A glutamate on a strand, with an isoleucine and a methionine nearby, offers a negative charge amid greasy side chains on this target, a carboxypeptidase regulatory-like domain-containing protein from Planctomycetaceae. Every structure here is predicted, and every binding verdict is computed from those structures, not measured.

Target: MVNRVSMFLAPLALIACGCSRSDLPELGEVSGHVTLDGEPLSNAIVNFTPVGEGRPSTAQTDADGYYSLQYLAGVNGALIGEHVVTVEPVMTEEMDNYDEENPQAGGEPPPQLPDAAWDGSIKKEVTAEGSTIDIELANGG

Starting binder, a 90-residue minibinder: SEEELEKLALPVYRNNLRRSRRDFRRFRRRRGGGGDNDDEDIEYIAKLFKKLAKEYKYLDEELELMVKYFLKKNNLPESFADKILKKVKQ

The two are predicted to dock like this:
Amino acid sequence: MVNRVSMFLAPLALIACGCSRSDLPELGEVSGHVTLDGEPLSNAIVNFTPVGEGRPSTAQTDADGYYSLQYLAGVNGALIGEHVVTVEPVMTEEMDNYDEENPQAGGEPPPQLPDAAWDGSIKKEVTAEGSTIDIELANGG
Amino acid sequence: SEEELEKLALPVYRNNLRRSRRDFRRFRRRRGGGGDNDDEDIEYIAKLFKKLAKEYKYLDEELELMVKYFLKKNNLPESFADKILKKVKQ
Repeated sequence: MVNRVSMFLAPLALIACGCSRSDLPELGEVSGHVTLDGEPLSNAIVNFTPVGEGRPSTAQTDADGYYSLQYLAGVNGALIGEHVVTVEPVMTEEMDNYDEENPQAGGEPPPQLPDAAWDGSIKKEVTAEGSTIDIELANGG
Repeated sequence: SEEELEKLALPVYRNNLRRSRRDFRRFRRRRGGGGDNDDEDIEYIAKLFKKLAKEYKYLDEELELMVKYFLKKNNLPESFADKILKKVKQ
């Protein structure tokens, strides 16, 4: 009978390739910078939502306005295809408590970004090769 | 619980919780002074998280963490979590 050397290689390779990796969709890595009027926009949430079906990918910008999307905890990238891009400020506990219908109840209003940050007008394409995608917001509209 | 939320990898979760807390506070205010109604609270919270889970495709463990944090921030019993999560899956 053949020794263990020859029969272990094929089955082990199939196990290693198979189950957990087939559950992830194809992803493209996405990074870039967010600016507002030419200045880095720090502490902002960037969200890429697929135009069709699919899980969004998100990131938080750093002090230089840099972001790198995550699809899942520890999984970088976004689904391949066209996405609607939104940007919102990171909220604090004081902003959690703000009620614009009752401003005297306390809290702090969130910072205002241009309408393009949330109105669905920004669309970007994610490719398998990976993408550097800068998001330039402007007050001028 | 707050430390657990900080360990969530996706940064949007805090912002989603903020909006959900505001919506729940408005719901309770419109209900008026009828006092506590656990079943109405549970049903409304499940509605909020069902919408979020559909929009953001939360994993089960992400959803559980967010619901538990939400309950704590609203001074609601942690025991509501299982009932809410069951209704979100309906």

The binder lays its second helix across target I45, T58, E88 and M91, while a loop meets target G54, R55 and L72. Each round makes replacements in the parent, the best binder so far, and is judged against it. Replaced residues always belong to the binder.

Q: What does P11->M / R25->T do? Both sit in the second helix, where P11 rests on target A59 and Q60 and R25 grazes target D96 and N97.

A: Predicted binding is far weaker, with no reliable placement of the binder. Methionine may fit poorly where the compact proline ring lay, though either replacement could be responsible.

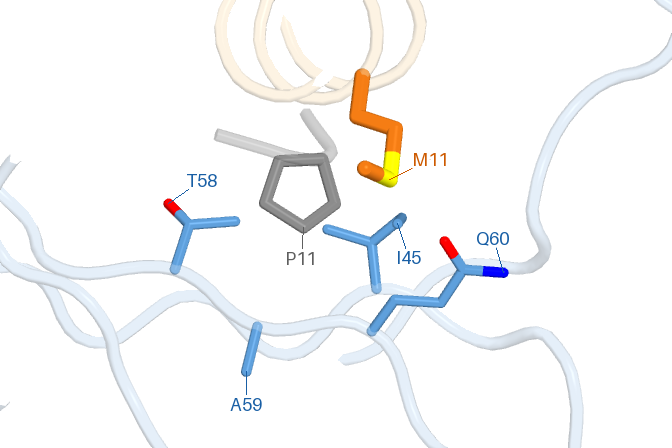
P11->M beside target I45, T58, A59 and Q60, with the old side chain gray, the new one orange and target residues blue. Each close-up shows one of several predicted models, with close polar atoms joined by dashes; only those that persist from model to model count as bonds in the text.

Q: How does N15->Y / R26->I fare? In the same helix, N15 lies against target I45 and M91 and hydrogen-bonds to E88 and the P89 and M91 backbone. R26 brushes target D99.

A: The pair is predicted to be very harmful, and the complex becomes uncertain. A tyrosine probably cannot reproduce the short amide's hydrogen bonds, but its effect is not isolated.

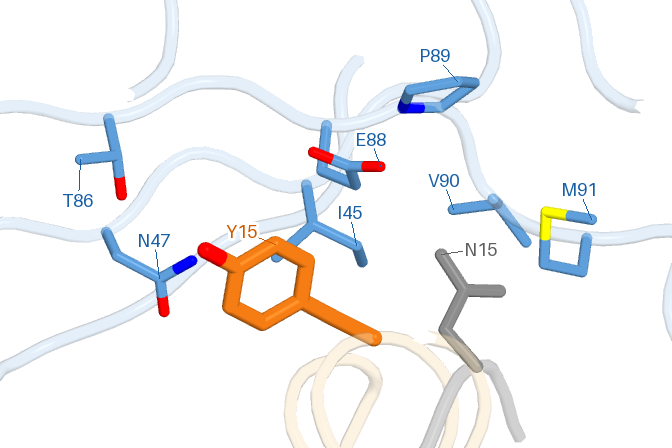
N15->Y among target I45, E88, P89 and M91.

Q: What about R25->L / K57->M? R25 only skims target D96 and N97. Loop residue K57 leans on target G54 and R55, its backbone hydrogen-bonding to R55.

A: Predicted binding is stronger, and this becomes the parent. M57 keeps the lysine's contacts, L25 has no lasting partner, and binder L10 gains target A73. Removing a positive charge beside target R55 may ease repulsion, although the credit could lie with either change.

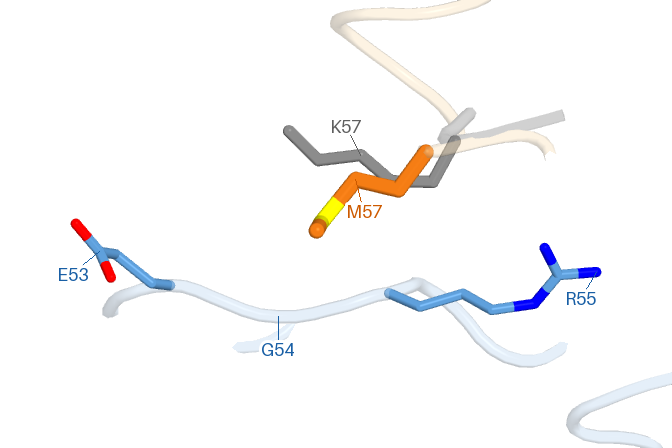
K57->M next to target E53, G54 and R55.

Q: What follows from V12->Y / Y56->I? V12, in the second helix, sits on target I45 and T58. Y56, in the third, lightly touches target N47, R55, P56 and E88.

A: Predicted binding falls sharply, and no dependable pose emerges. The new ring at 12 may crowd the target's strands, or the ring lost at 56 may matter more than its light contacts suggest.

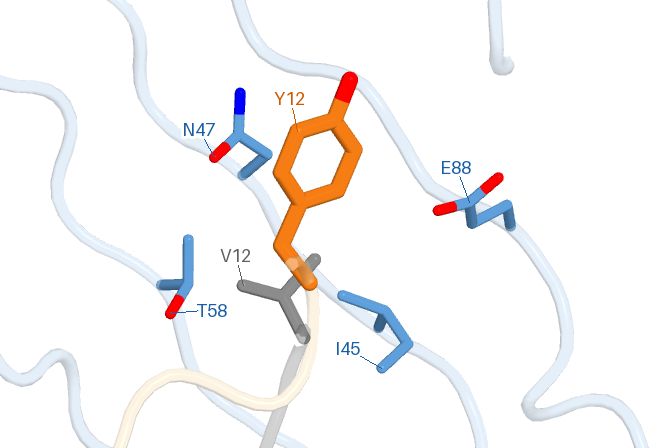
V12->Y facing target I45, N47, T58 and E88.

Q: What happens with R22->Q / E62->Q? R22, in the second helix, rests on target D96, and E62, in the fourth, forms a salt bridge with target R55.

A: Predicted binding is weaker. Q22 stays on D96 and hydrogen-bonds to the backbone of target M95, D96 and Y98, while Q62 hardly reaches R55. Binder K73 gains a salt bridge to target E93, but binder Y13 loses its bond to R55 and L10 leaves target A73. Neutral amides probably repay too little of the lost charge attraction.

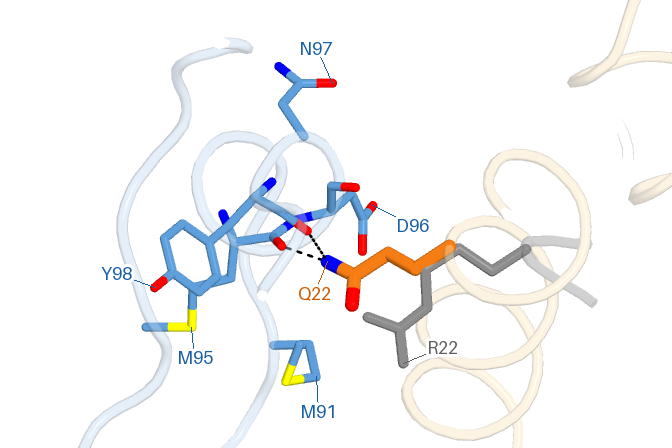
R22->Q near target M95, D96, N97 and Y98.

Q: How does R18->V / E62->Y compare? From the second helix, R18 stretches along target M91, T92 and E93 and forms a salt bridge with D96. E62 pairs with target R55.

A: This is predicted to be severely harmful, leaving the binder's position unresolved. Neither new residue can form a salt bridge, and valine lacks arginine's reach, so both may contribute.

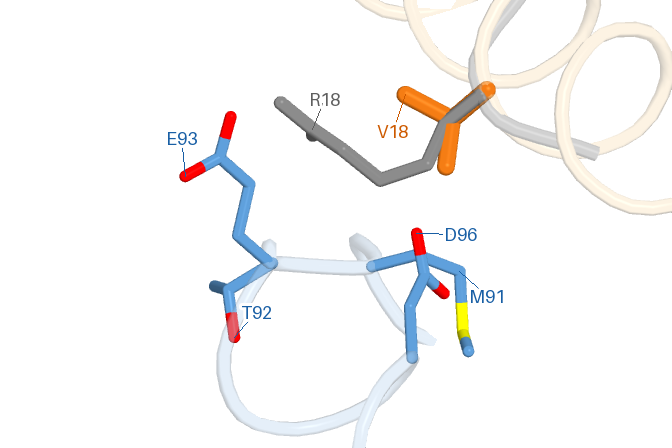
R18->V, overlaid on the parent's pose, with target M91, T92, E93 and D96.

Q: What does Y58->R / L59->M bring? In the binder's loop, Y58 grazes target R55 and L59 nestles against target L72.

A: Much weaker predicted binding, without a trustworthy pose. Arginine could be repelled by target R55, and flexible methionine could fit L72 less snugly than leucine.

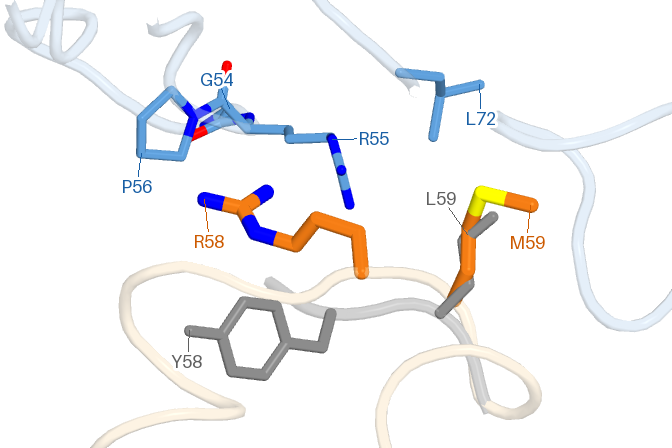
Y58->R / L59->M, overlaid on the parent's pose, with target G54, R55, P56 and L72.

Q: And V12->F / Y56->L? V12 still covers target I45 and T58, and Y56 skirts target N47, R55, P56 and E88.

A: Predicted binding is again far weaker, with no settled complex. The tyrosine hydroxyl at 12 therefore seems not to explain the earlier loss. Both variants add a ring at 12 and remove one at 56, so those causes remain entangled.

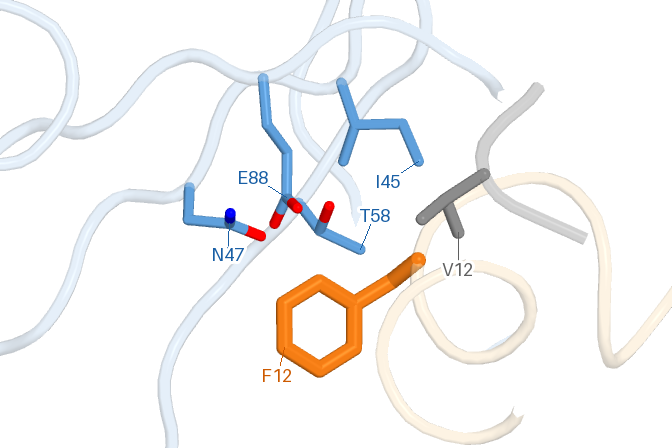
V12->F facing target I45, N47, T58 and E88.

Q: What comes of P11->L / R22->L? In this parent, P11 contacts target Q60 and R22 contacts target D96.

A: The prediction is for much weaker binding in a shifted pose. L11 only brushes target I45 and Q60, and L22 has no steady partner. Despite new contacts elsewhere, binder L10 leaves target Q70 and A73, and V12 leaves I45. Proline may help seat the helix, and leucine is a poor chemical match for an aspartate.

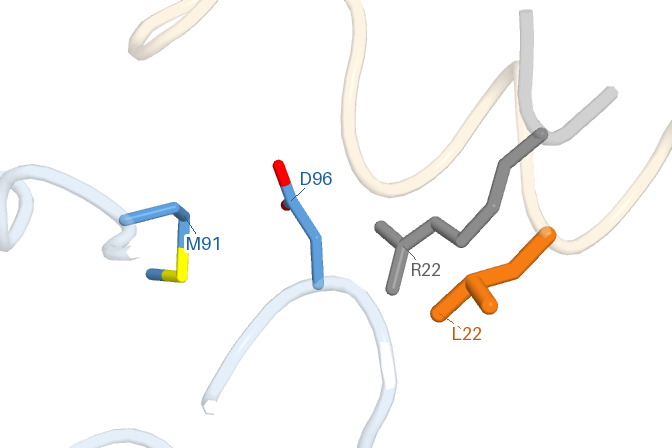
R22->L with target M91 and D96.

Q: What is the effect of Y13->E / N15->K? In the second helix, Y13 hydrogen-bonds to target R55. N15 touches target I45, V90 and M91 and bonds to the P89 and M91 backbone.

A: They are predicted to be very harmful, and the binder moves. E13 scarcely meets R55. K15 keeps I45 and forms a salt bridge with target E88 but lacks the backbone bonds, while binder R18 and R22 slip off target M91 and D96. The new charge pair apparently cannot replace asparagine's precise fit.

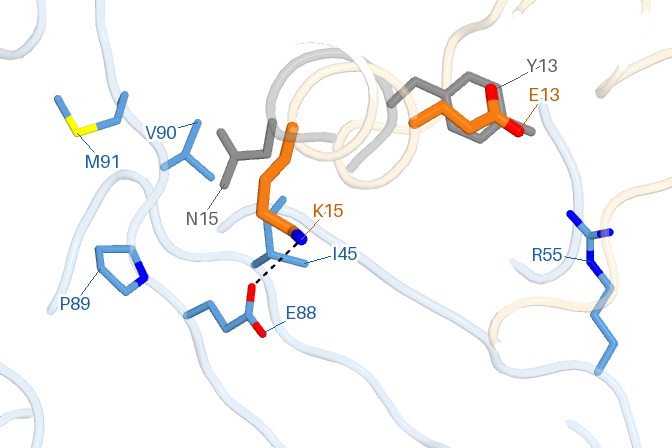
Y13->E / N15->K with target I45, R55, E88, P89 and M91.

Q: Where does V12->N / Y13->A lead? V12 packs against target I45 and T58, and Y13 has its hydrogen bond to target R55.

A: The pair is predicted to be helpful and is carried forward. N12 hydrogen-bonds to target N47, stays against T58 and bonds to it through its own backbone. A13 has no steady contact. Binder L10 and P11 now reach T58, and P11 also meets I45. A small amide suits these polar neighbors, and trimming Y13 may let the helix settle closer.

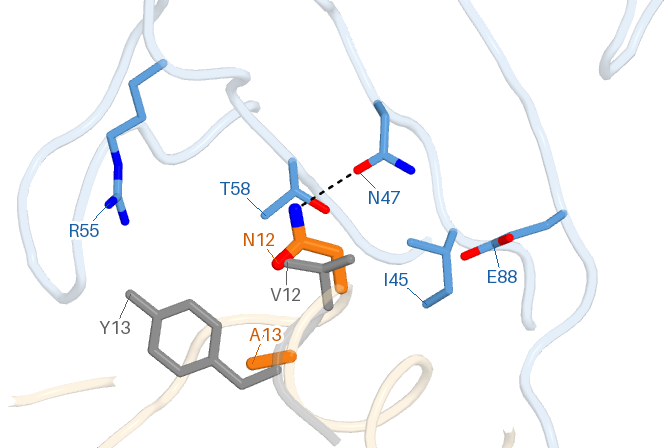
V12->N / Y13->A with target I45, N47, R55 and T58.

Q: What does A9->S / P11->T change? A9, in the loop before the second helix, skims target Q70 and A73. P11 now lies across target I45, T58, A59 and Q60.

A: Predicted binding drops steeply. S9 rests on A73, but T11 retains only Q60, binder L10 leaves target T58, and N12 loses its backbone bond there. With methionine, leucine and threonine all appearing in poorer variants, proline's rigid shape looks important, although it is never replaced alone.

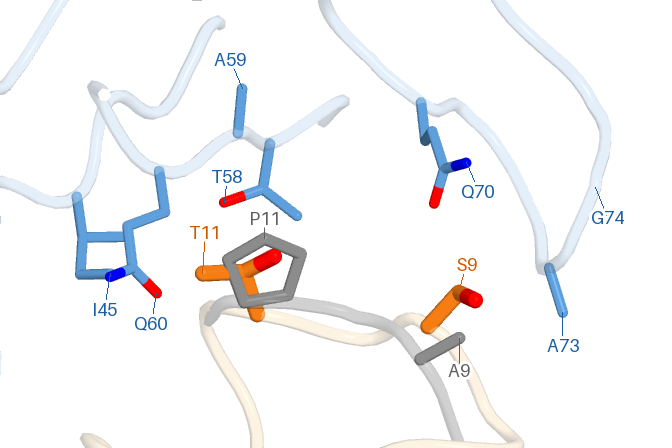
A9->S / P11->T with target T58, A59, Q60 and A73.

Q: What about E4->D, in the first helix, where the glutamate has no steady target contact?

A: It is predicted to be harmless, and the parent stays. D4 also sits clear of the target and keeps the charge, which probably explains the unchanged result.

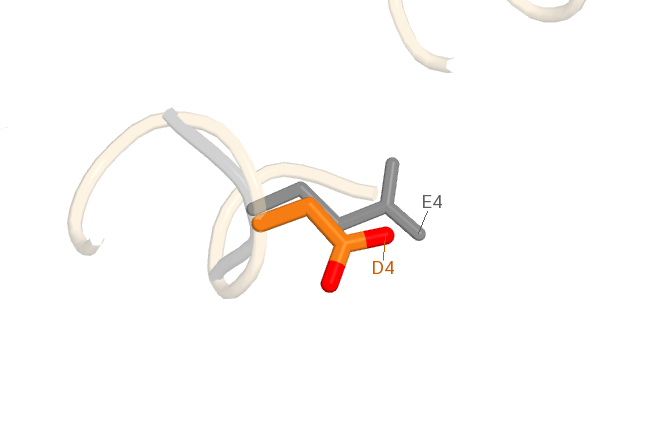
E4->D, with no target residue close enough to draw.

Q: How does L8->I fare, at a loop position where leucine just grazes target A73?

A: Predicted binding is stronger, making this the new parent. I8 has no lasting target contact, and binder P11 loses target I45, so the contacts do not explain the gain.

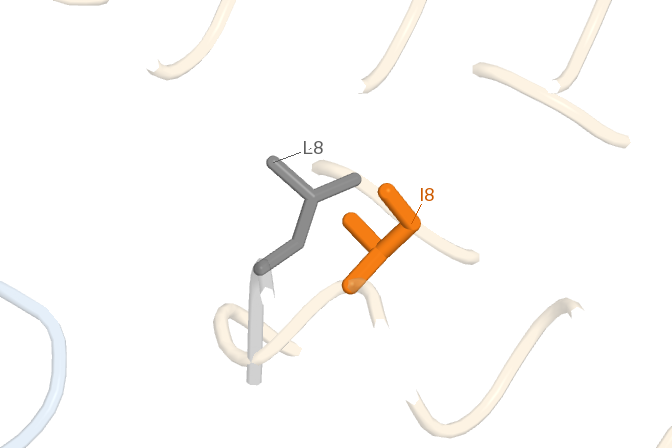
L8->I, with no target residue near enough to show.

Q: What results from A9->I / K89->Q? A9 now rests on target A73, while K89, in the fifth helix, has no steady partner on the target.

A: Predicted binding is about the same, so the parent is kept. I9 still meets A73 and Q89 stays away from the target. Position 9 seems to have room for bulk without profiting from it.

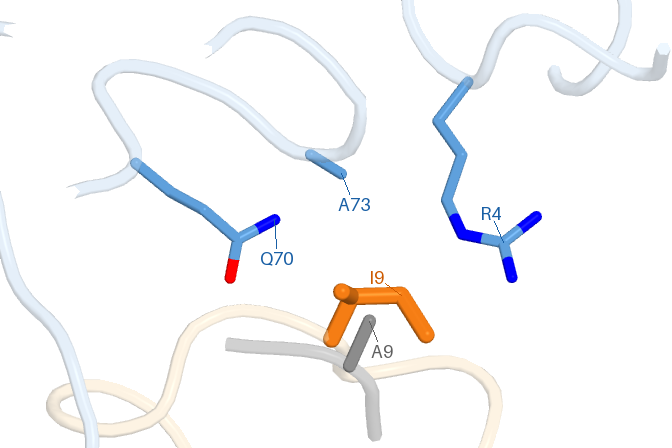
A9->I near target R4, Q70 and A73.

Q: What does N15->Y / M57->K do? N15 contacts target I45, V90 and M91 and hydrogen-bonds to E88 and the P89 and M91 backbone. M57 lies on target G54 and R55, with a backbone bond to R55.

A: Far weaker binding is predicted. K57 keeps the methionine's contacts. Y15 holds I45 and E88 but loses the backbone bonds, and binder R18 and R21 let go of target E93 and D96. Those bonds are also missing with lysine at 15, which points to asparagine's loss, though the restored charge at 57 may add to the cost.

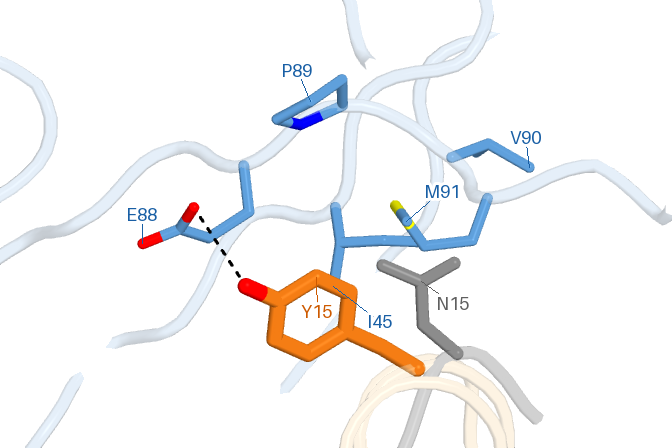
N15->Y among target I45, E88, P89, V90 and M91.

Q: What happens with Y56->V / Y58->F? Y56 lightly touches target N47, R55 and P56, and Y58 brushes R55.

A: These replacements are predicted to be very harmful. V56 has no steady contact, and F58 still grazes R55. Binder L10 and P11 gain target Q70 and I45, but N12 and N15 lose their hydrogen bonds to target N47 and E88. The tyrosines may brace the interface indirectly, so Y56 remains a suspect in the earlier rounds that replaced it.

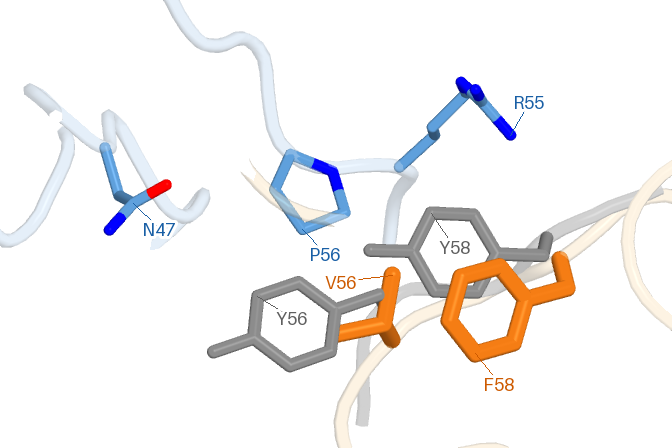
Y56->V / Y58->F beside target N47, R55 and P56.

The best design overall comes from the L8->I round and carries L8->I / V12->N / Y13->A / R25->L / K57->M. Its predicted binding is far stronger than that of the starting binder, and its interface is modelled with confidence.

Final binder: SEEELEKIALPNARNNLRRSRRDFLRFRRRRGGGGDNDDEDIEYIAKLFKKLAKEYMYLDEELELMVKYFLKKNNLPESFADKILKKVKQ

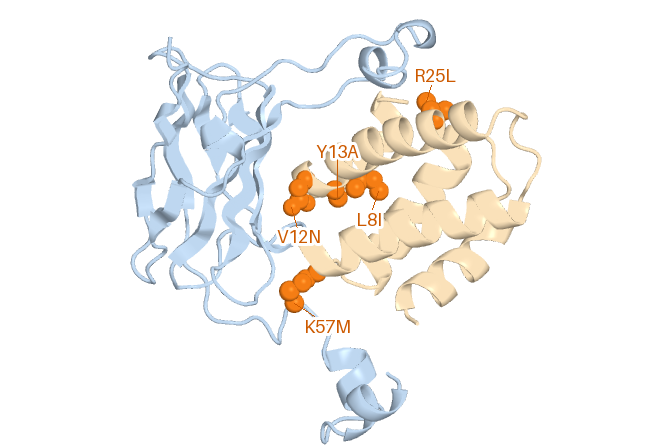
The final complex, with the target pale blue, the binder pale orange and side chains that differ from the start as orange spheres.

The predictions favor a helix with compact residues against the target's strands: proline at binder 11 for target T58, A59 and Q60, asparagine at 12 for N47 and T58, and asparagine at 15 for E88 and the P89 and M91 backbone. Farther along, positive charges suit the target's acidic stretch, with binder R19 meeting E88, R18 and K73 meeting E93, R21 and R22 meeting D96, and R29 and R30 meeting D99. Around target R55, the favored binder has neutral M57 and negative E62, while L10 and L59 cover target L72.

Most replacements come in pairs, so individual blame is tentative. Still, the predictions argue against replacing binder P11 or N15, putting an aromatic ring at 12, removing the charges at 18, 22 and 62, or giving up Y56 and Y58, however light their contacts appear.